A leucine on an exposed helix of Holliday junction resolvase lay at the heart of this binding site, ringed by aromatic side chains from the starting antibody Fv. All structures and outcomes described here were computed rather than measured, so the predicted effects on binding may be mistaken.

Target sequence: MRTVRFTVPGPPKGKARARTVRTRGGQTFSYTPEGTVLYENLIKISFSQTGERPFRAEEYLRVTIMAYYPVPKSTSKKKATEMVAGYIRPAKKPDIDNVIKSILDALNGVAYHDDTQVIAVTAEKRYGAEARVEVEISEI

Starting Fv: VH: QVQLVQSGAEVKKPGASVKVSCKASGYTFTYYPIHWVRQAPGQGLEWMGYIYAYLGYIKYNEKFKGKATMTSDTSASTAYMELSSLRSDDTAVYYCARDESFDFDFDYWGQGTTVTVSS VL: DIVMTQSPSTLSASVGDRVTITCKASQSIDDDLAWYQQKPGKAPKLLISDADDLESGVPSRFSGSGSGTEFTLTISSLQPDDFATYFCQQYVEPPVTFGQGTKLEIK

Backbone model:
Amino acid sequence: MRTVRFTVPGPPKGKARARTVRTRGGQTFSYTPEGTVLYENLIKISFSQTGERPFRAEEYLRVTIMAYYPVPKSTSKKKATEMVAGYIRPAKKPDIDNVIKSILDALNGVAYHDDTQVIAVTAEKRYGAEARVEVEISEI
Amino acid sequence: QVQLVQSGAEVKKPGASVKVSCKASGYTFTYYPIHWVRQAPGQGLEWMGYIYAYLGYIKYNEKFKGKATMTSDTSASTAYMELSSLRSDDTAVYYCARDESFDFDFDYWGQGTTVTVSS
Amino acid sequence: DIVMTQSPSTLSASVGDRVTITCKASQSIDDDLAWYQQKPGKAPKLLISDADDLESGVPSRFSGSGSGTEFTLTISSLQPDDFATYFCQQYVEPPVTFGQGTKLEIK
């Protein structure tokens, strides 16, 4: 049973919708914001640095995501301790479904052929002393 | 505590170069982009670009291509910006700033480095 | 490049006054707008992100509003610590750009 684990450093980020921009000539076009591109590339590199081969197209996959949100900088020591210990959870953006989407979409063609292979997802939001997203991909 | 500490003030003659440093502490340096922003005397703020050491990405505002060179030393948790062929209109305070979450708003700033170019 | 225009350039007010600073974008930036406070000789300090989201530790007398092309920063009751220069910034696309600043002076 194959399992690959890796960490995406930095604060969890959701996938932004493509933006529509109107040019001086009145035309519109859509693009992906640069911050989203940076985060997608960060996810891809984080997997690639494991040295693990992609999962095969026939494999059924389970993905587990633990999103560690940063503790706000003006938080009391008592509250910060409770946050990191899990007694206080991040009821704030990005929403967990957006984090799931950013992780799964970025790994298309990198960790697996297509995210349609992912048949089970477990994800949680927590506060962490250092913000990060921990990802585990397992063959079922 | 997150902290960005910049190198000290510099006085230079036209045509010289200067290299400003920005040492990060209180977080993993490579995990966040470092941006550079300048402020000329009595003027507003101008974004110069960023370096993202984890991916090895560097982006310049087109206005500063050829003027500014951004580098980093990951082992020292330090970002650098070098300004070449200095002119009097390069006189400004230069700030490094941390990108909050790849959104290009800046939650932590260095104290600023004053670069004065005078003959 | 997206041009950010602030008004007024200078504002004189007394402690306890309610003040409003306006920022206009040359094109829609949705709500990707930040407000910064800068005191003489100091780096800017992030006050508000996403047009109306107050940063942790910033006093509740500060508030932001707006979307699209017009935005306001409001200080409901000025304190002595609030006399500073204020900047807006768009971050919808690089190059990210700042307004020219509004200097808030004691009357």

Numbering runs sequentially along each chain and follows no antibody convention. The leucine, target Leu38, shared its helical surface with Leu42, Ile45 and the acidic Glu34, and heavy-chain CDR-H2 and CDR-H3 covered this face. CDR-H1 lay against target Pro9 and Pro11. Charged target residues lined the edges: Lys13 and Lys73 met CDR-H3, while Arg19 met the light chain.

## Candidate 1: heavy-chain Y31S and Y54Q

Heavy-chain Y31S and Y54Q together scored about level with the start. In CDR-H1, Tyr31 had rested against target Pro9 and Glu130. In CDR-H2, Tyr54 had covered target Pro9 and Leu42 and hydrogen-bonded to Gln49. Both smaller replacements only grazed the surface. Heavy-chain Phe102 gained target Pro11, while the light chain lost two hydrogen bonds to target Ser74. The two rings seemed dispensable as a pair, but the starting design was retained.

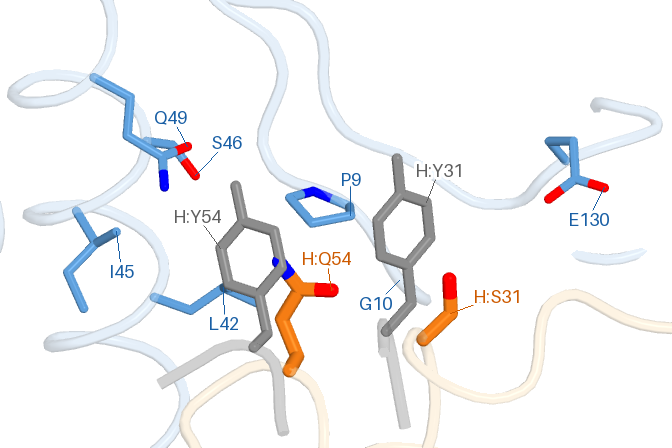
Heavy-chain Y31S and Y54Q near target Pro9, Leu42, Gln49 and Glu130, with old side chains gray, new ones orange and target residues blue. Only one of the repeated predictions is pictured each time, with dashes for its possible hydrogen bonds; the text goes by what most predictions agree on, which may be fewer bonds.

## Candidate 2: heavy-chain S101T

The CDR-H3 mutation S101T left the score essentially unchanged. Serine had brushed target Pro11 and Lys13, whereas threonine, one methyl group larger, made a backbone hydrogen bond to Lys13. That bond brought no evident advantage, and the mutation was not kept.

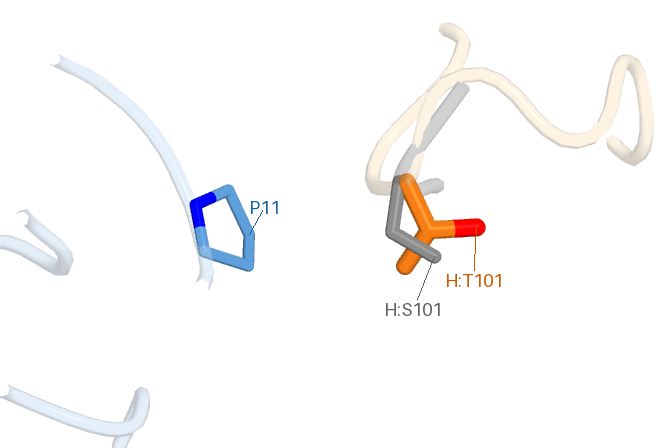
Heavy-chain S101T beside target Pro11.

## Candidate 3: heavy-chain Y54Q

On its own, heavy-chain Y54Q was inferior to the start by the score. Glutamine still lay against target Leu42 but lacked tyrosine's contact with Pro9 and its bond to Gln49. Other heavy-chain contacts with target Glu130, Leu38 and Lys73 also disappeared, and the candidate was set aside. Comparison with candidate 1 suggested that Y31S had offset a cost of Y54Q there.

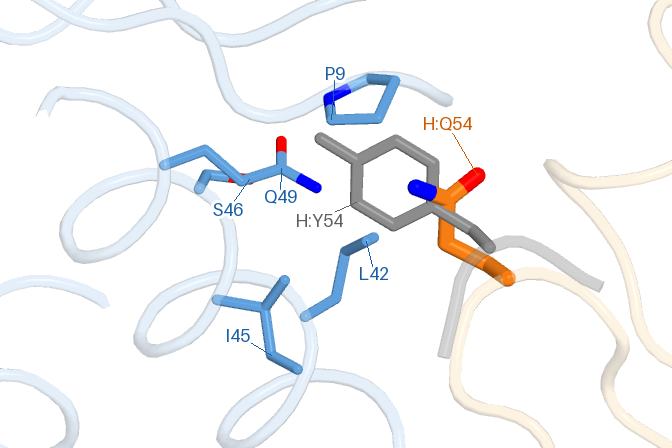
Heavy-chain Y54Q among target Pro9, Leu42, Ile45 and Gln49.

## Candidate 4: light-chain V92D

Light-chain V92D, in CDR-L3, proved inferior by the score and was dropped. Valine had leaned on target Arg19; aspartate formed a salt bridge with it and a hydrogen bond to target Tyr31. Among the shifts elsewhere, heavy-chain Phe104 lost target Leu38. Arg19 already had light-chain Asp30 and Asp32 as partners in the starting design, so a third carboxylate may not have repaid the cost of shedding its water.

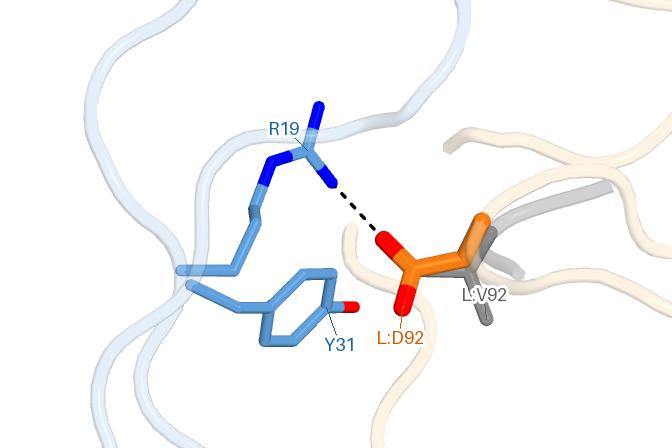
Light-chain V92D with target Arg19 and Tyr31.

## Candidate 5: heavy-chain L55S

With L55S in CDR-H2, the design became far inferior by the score. Leucine had nestled against target Asn41, Leu42 and Ile45. The serine variant could not be placed reliably on the target, so its contacts were unknown. A short hydroxyl side chain was probably a poor cover for this largely hydrophobic patch, and leucine stayed.

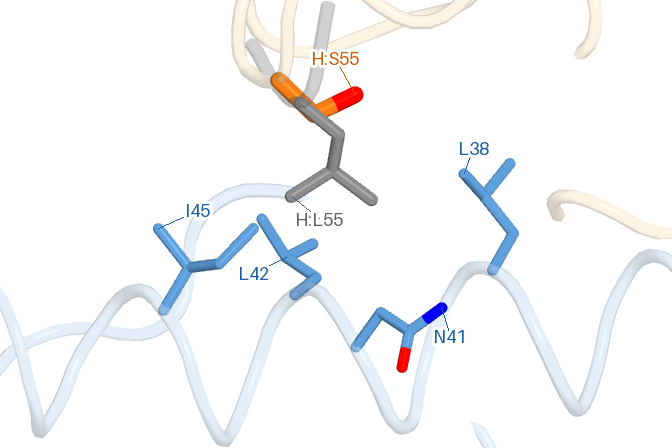
Heavy-chain L55S facing target Leu38, Asn41, Leu42 and Ile45.

## Candidate 6: heavy-chain Y54Q and Y57K

Pairing Y54Q with Y57K in CDR-H2 gave a design superior to the start by the score. Gln54 retained only target Pro9, and Lys57 lay along target Leu38 as tyrosine had, without the hydrogen bond to Asn41. Heavy-chain Tyr31 and Phe102 gained target Gly10 and Pro11, respectively, while Phe104 lost Leu38 and the light chain lost its bonds to Ser74.

Because Y54Q alone had been inferior, the gain pointed to Y57K, at least alongside Gln54. Lysine's methylene groups can cover a leucine, and its charge may have suited nearby target Glu34, although it formed no salt bridge here. Both mutations entered the best design so far.

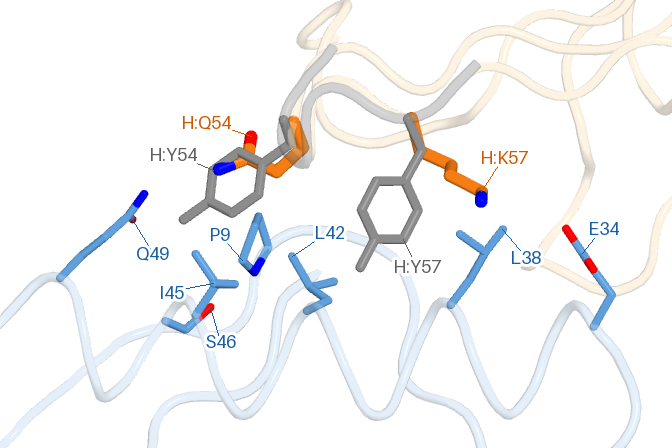
Heavy-chain Y54Q and Y57K near target Pro9, Glu34, Leu38 and Leu42.

## Candidate 7: heavy-chain Y27P and F104H

Heavy-chain Y27P with F104H scored as far inferior to the best design so far, and no trustworthy complex emerged. Tyr27 in CDR-H1 had made no lasting target contact, while Phe104 in CDR-H3 had rested on target Glu34. Proline may have distorted its loop, or the more polar histidine may have fitted poorly. The effects could not be separated, and neither mutation was kept.

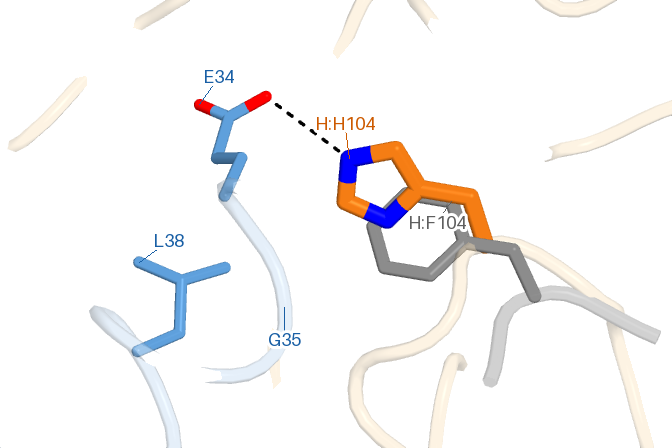
Heavy-chain F104H beside target Glu34, Gly35 and Leu38.

## Candidate 8: heavy-chain Y31S

Added to the best design so far, heavy-chain Y31S was superior by the score and was carried forward. Tyrosine had pressed against target Pro9, Gly10 and Glu130, whereas serine only skimmed these and Pro11. The contacts alone did not explain the gain. A small residue may have sat more comfortably against this proline-rich stretch, consistent with candidates 1 and 3.

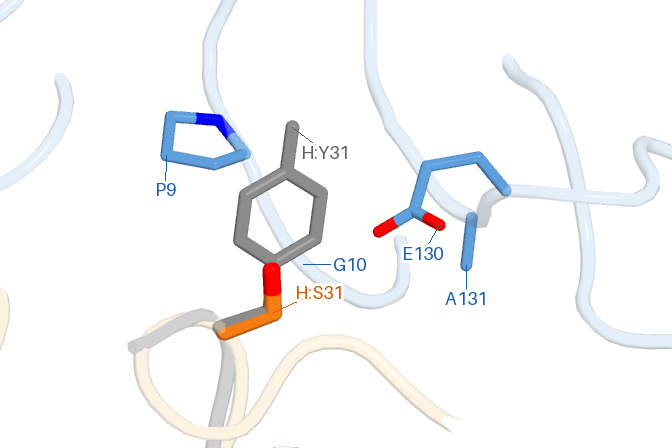
Heavy-chain Y31S near target Pro9, Gly10, Glu130 and Ala131.

## Candidate 9: heavy-chain S31R and Y52R

The heavy-chain pair S31R and Y52R was far inferior by the score and was discarded. Ser31 had made only glancing contacts, but Tyr52 in CDR-H2 had lain against target Leu38 and Leu42. The variant's position on the target was uncertain. Bulk at position 31 or a charge beside the two leucines could each have been responsible.

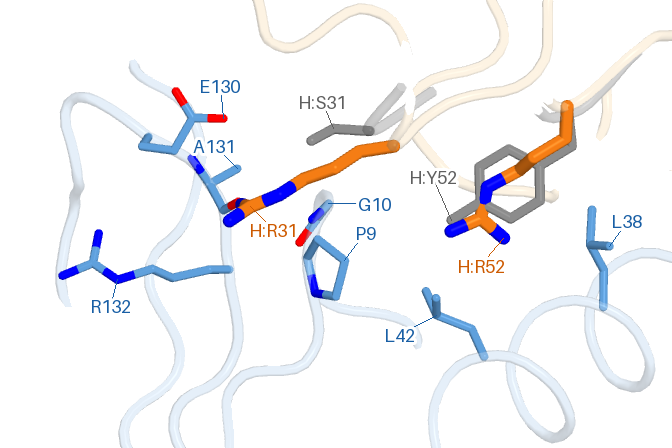
Heavy-chain S31R and Y52R, laid onto the earlier design's pose, near target Pro9, Leu38, Leu42 and Glu130.

## Candidate 10: heavy-chain D105Y

By the score, D105Y in CDR-H3 was inferior to the best design so far. Neither aspartate nor tyrosine touched the target consistently, yet heavy-chain Ser101 lost its contact with target Pro11. The effect was presumably indirect, perhaps through the shape of the loop. Aspartate was retained.

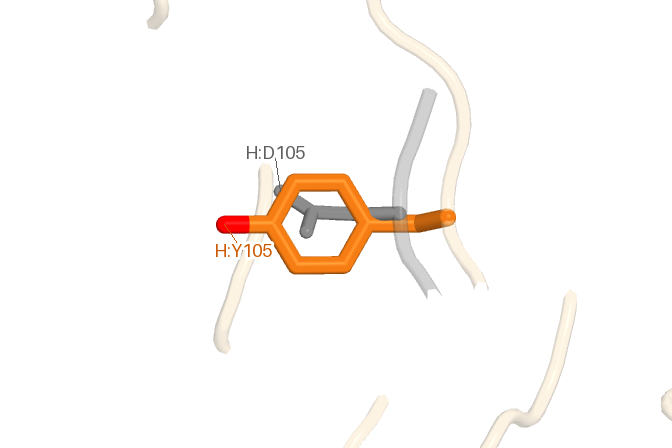
Heavy-chain D105Y, with no target residue close enough to be drawn.

## Candidate 11: heavy-chain Y50H

The CDR-H2 mutation Y50H produced a far inferior score and was rejected. Tyrosine had done two jobs, hydrogen-bonding to target Glu34 and fitting against both Glu34 and Leu38. No dependable binding geometry was predicted with histidine, whose shorter, more polar side chain probably could not do both.

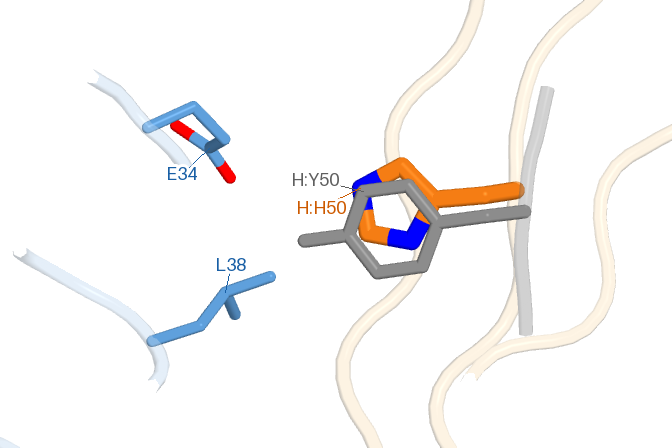
Heavy-chain Y50H with target Glu34 and Leu38.

## Candidate 12: heavy-chain L55N and S101W

Combining heavy-chain L55N and S101W made the design far inferior by the score. Where Ser101 had met only target Pro11, tryptophan spread across Pro9, Gly10, Pro11, Tyr39 and Leu42 and hydrogen-bonded to the Pro11 backbone. Asn55, however, merely brushed target Asn41, giving up leucine's hold on Leu42 and Ile45. Salt bridges to target Glu34 and Lys93 appeared, while heavy-chain Thr28, Tyr32 and Tyr52 lost contacts.

The result echoed L55S, although tryptophan may also have displaced its neighbours. Neither mutation went forward.

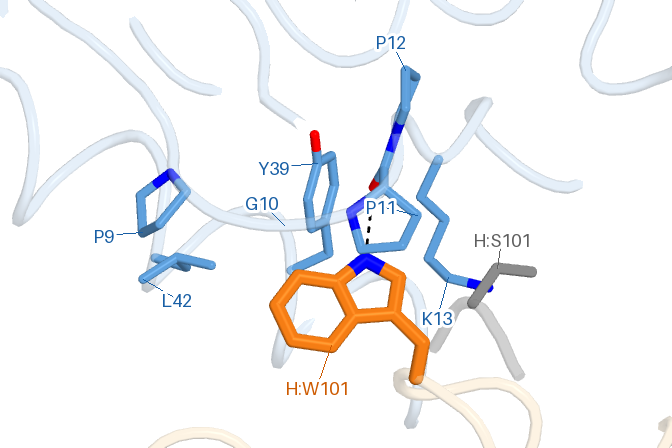
Heavy-chain S101W among target Pro9, Gly10, Pro11, Tyr39 and Leu42.

## Candidate 13: heavy-chain D107A

D107A, at the base of CDR-H3, came out far inferior by the score and was not kept. The backbone hydrogen bond to target Lys73 survived, as it needs no particular side chain. Elsewhere, heavy-chain Ser101 lost target Pro11 and Phe102 lost Leu38, while other residues gained contact with the helix. The carboxylate may have supported the loop or complemented the charge of Lys73; the contacts did not account for so large a drop.

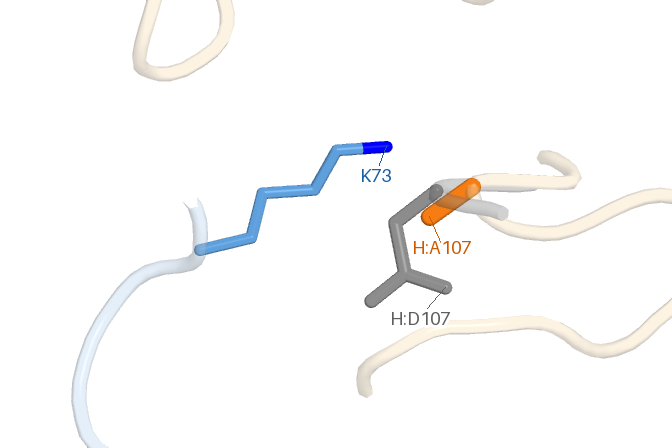
Heavy-chain D107A beside target Lys73.

## Candidate 14: heavy-chain D107L and light-chain P94Q

Heavy-chain D107L with light-chain P94Q gave an inferior score, and both were set aside. Leu107 lay against target Lys73 in place of the backbone hydrogen bond, and light-chain Ser56 also lost its bond to that lysine. In CDR-L3, Gln94 touched target Glu34 as proline had. Losing aspartate was again a plausible cause, though P94Q was never tested alone.

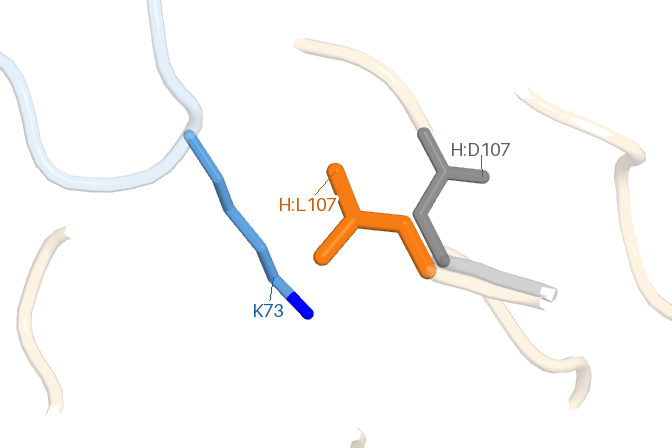
Heavy-chain D107L beside target Lys73.

## Candidate 15: heavy-chain P33I

In CDR-H1, P33I was superior by the score and joined the best design so far. Isoleucine, like proline, only grazed target Leu38, so the changes lay around it. Heavy-chain Lys59 gained a salt bridge to target Glu34 and Phe104 regained Leu38, while Tyr52 left both target leucines and Phe102 left Leu38. The branched side chain may have helped by resettling the neighbouring loops on the helix.

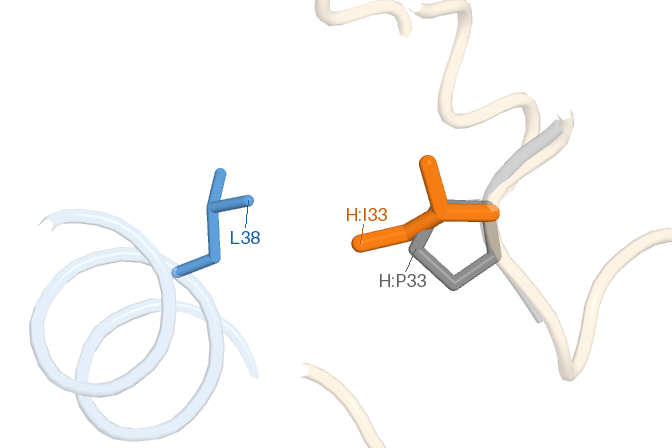
Heavy-chain P33I near target Leu38.

## Candidate 16: heavy-chain I33Y

At the same position, heavy-chain I33Y was far inferior by the score. Isoleucine had just reached target Leu38, and with tyrosine the complex could not be modelled with confidence. Light contact need not mean spare room, and the ring was probably too bulky for this spot. Isoleucine stayed.

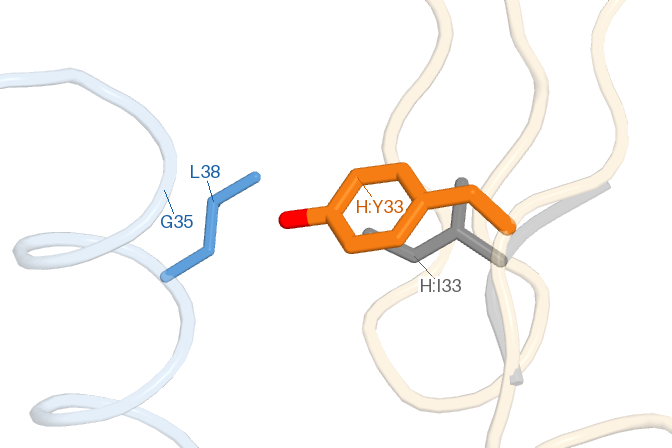
Heavy-chain I33Y near target Gly35 and Leu38.

## Candidate 17: light-chain V92L

Light-chain V92L scored on a par with the best design so far and was not adopted. Leucine rested against target Arg19 just as valine had. Taken with V92D, this suggested that a nonpolar side chain suited the position and that extra length added little.

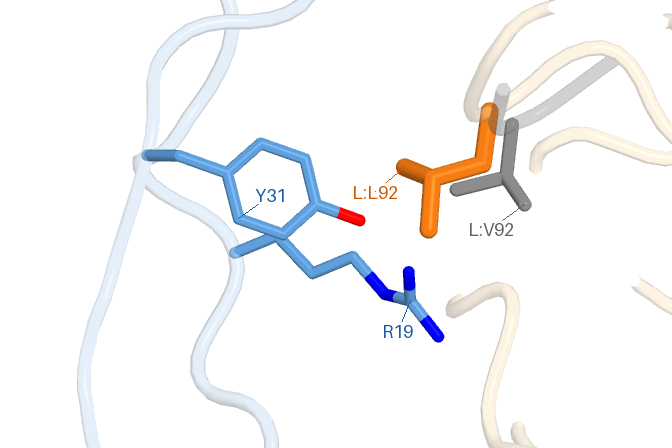
Light-chain V92L with target Arg19 and Tyr31.

## The resulting design

Candidate 15 was the best overall, far superior to the start by the score, with a confidently predicted interface. It carried heavy-chain Y31S, P33I, Y54Q and Y57K, and its light chain was unchanged.

Final Fv: VH: QVQLVQSGAEVKKPGASVKVSCKASGYTFTSYIIHWVRQAPGQGLEWMGYIYAQLGKIKYNEKFKGKATMTSDTSASTAYMELSSLRSDDTAVYYCARDESFDFDFDYWGQGTTVTVSS VL: DIVMTQSPSTLSASVGDRVTITCKASQSIDDDLAWYQQKPGKAPKLLISDADDLESGVPSRFSGSGSGTEFTLTISSLQPDDFATYFCQQYVEPPVTFGQGTKLEIK

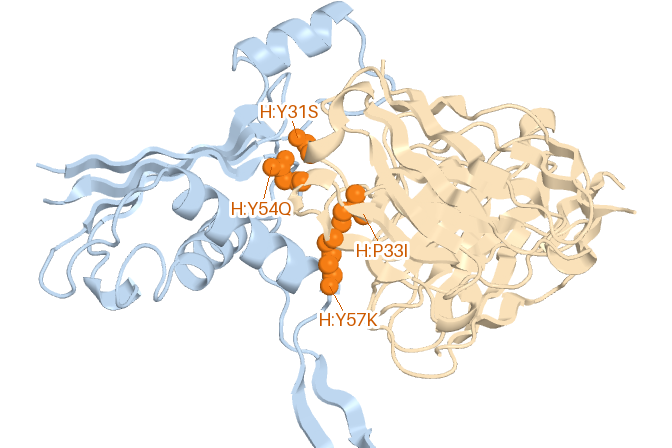
The whole final complex, with the target pale blue, the binder pale orange and the side chains that differ from the start as orange spheres.

The predictions favored hydrophobic cover for the target helix, with polar partners around it. On the heavy chain, that meant Tyr50 against target Glu34 and Leu38, Leu55 against Leu42, and lysine in preference to tyrosine at 57. They also favored a small serine at heavy-chain position 31, an aliphatic isoleucine at 33 and aspartates at 105 and 107. Gln54 was carried along without evidence of a benefit of its own.

Other parts of the modelled interface were never probed singly. Heavy-chain Phe102 spanned target Pro11 and the helix, Phe104 covered Glu34 and Leu38, and Lys59 and Asp103 paired with target Glu34 and Lys13, respectively. Light-chain Glu93 paired with target Arg19.

The predictions argued against short polar residues at heavy-chain position 55, histidine at 50, tyrosine at 33 or 105, and removal of Asp107. At light-chain position 92, they preferred valine or leucine to aspartate. Added contacts were a poor guide on their own, since the favored designs kept their cover over the helix and, in places, touched the target more lightly.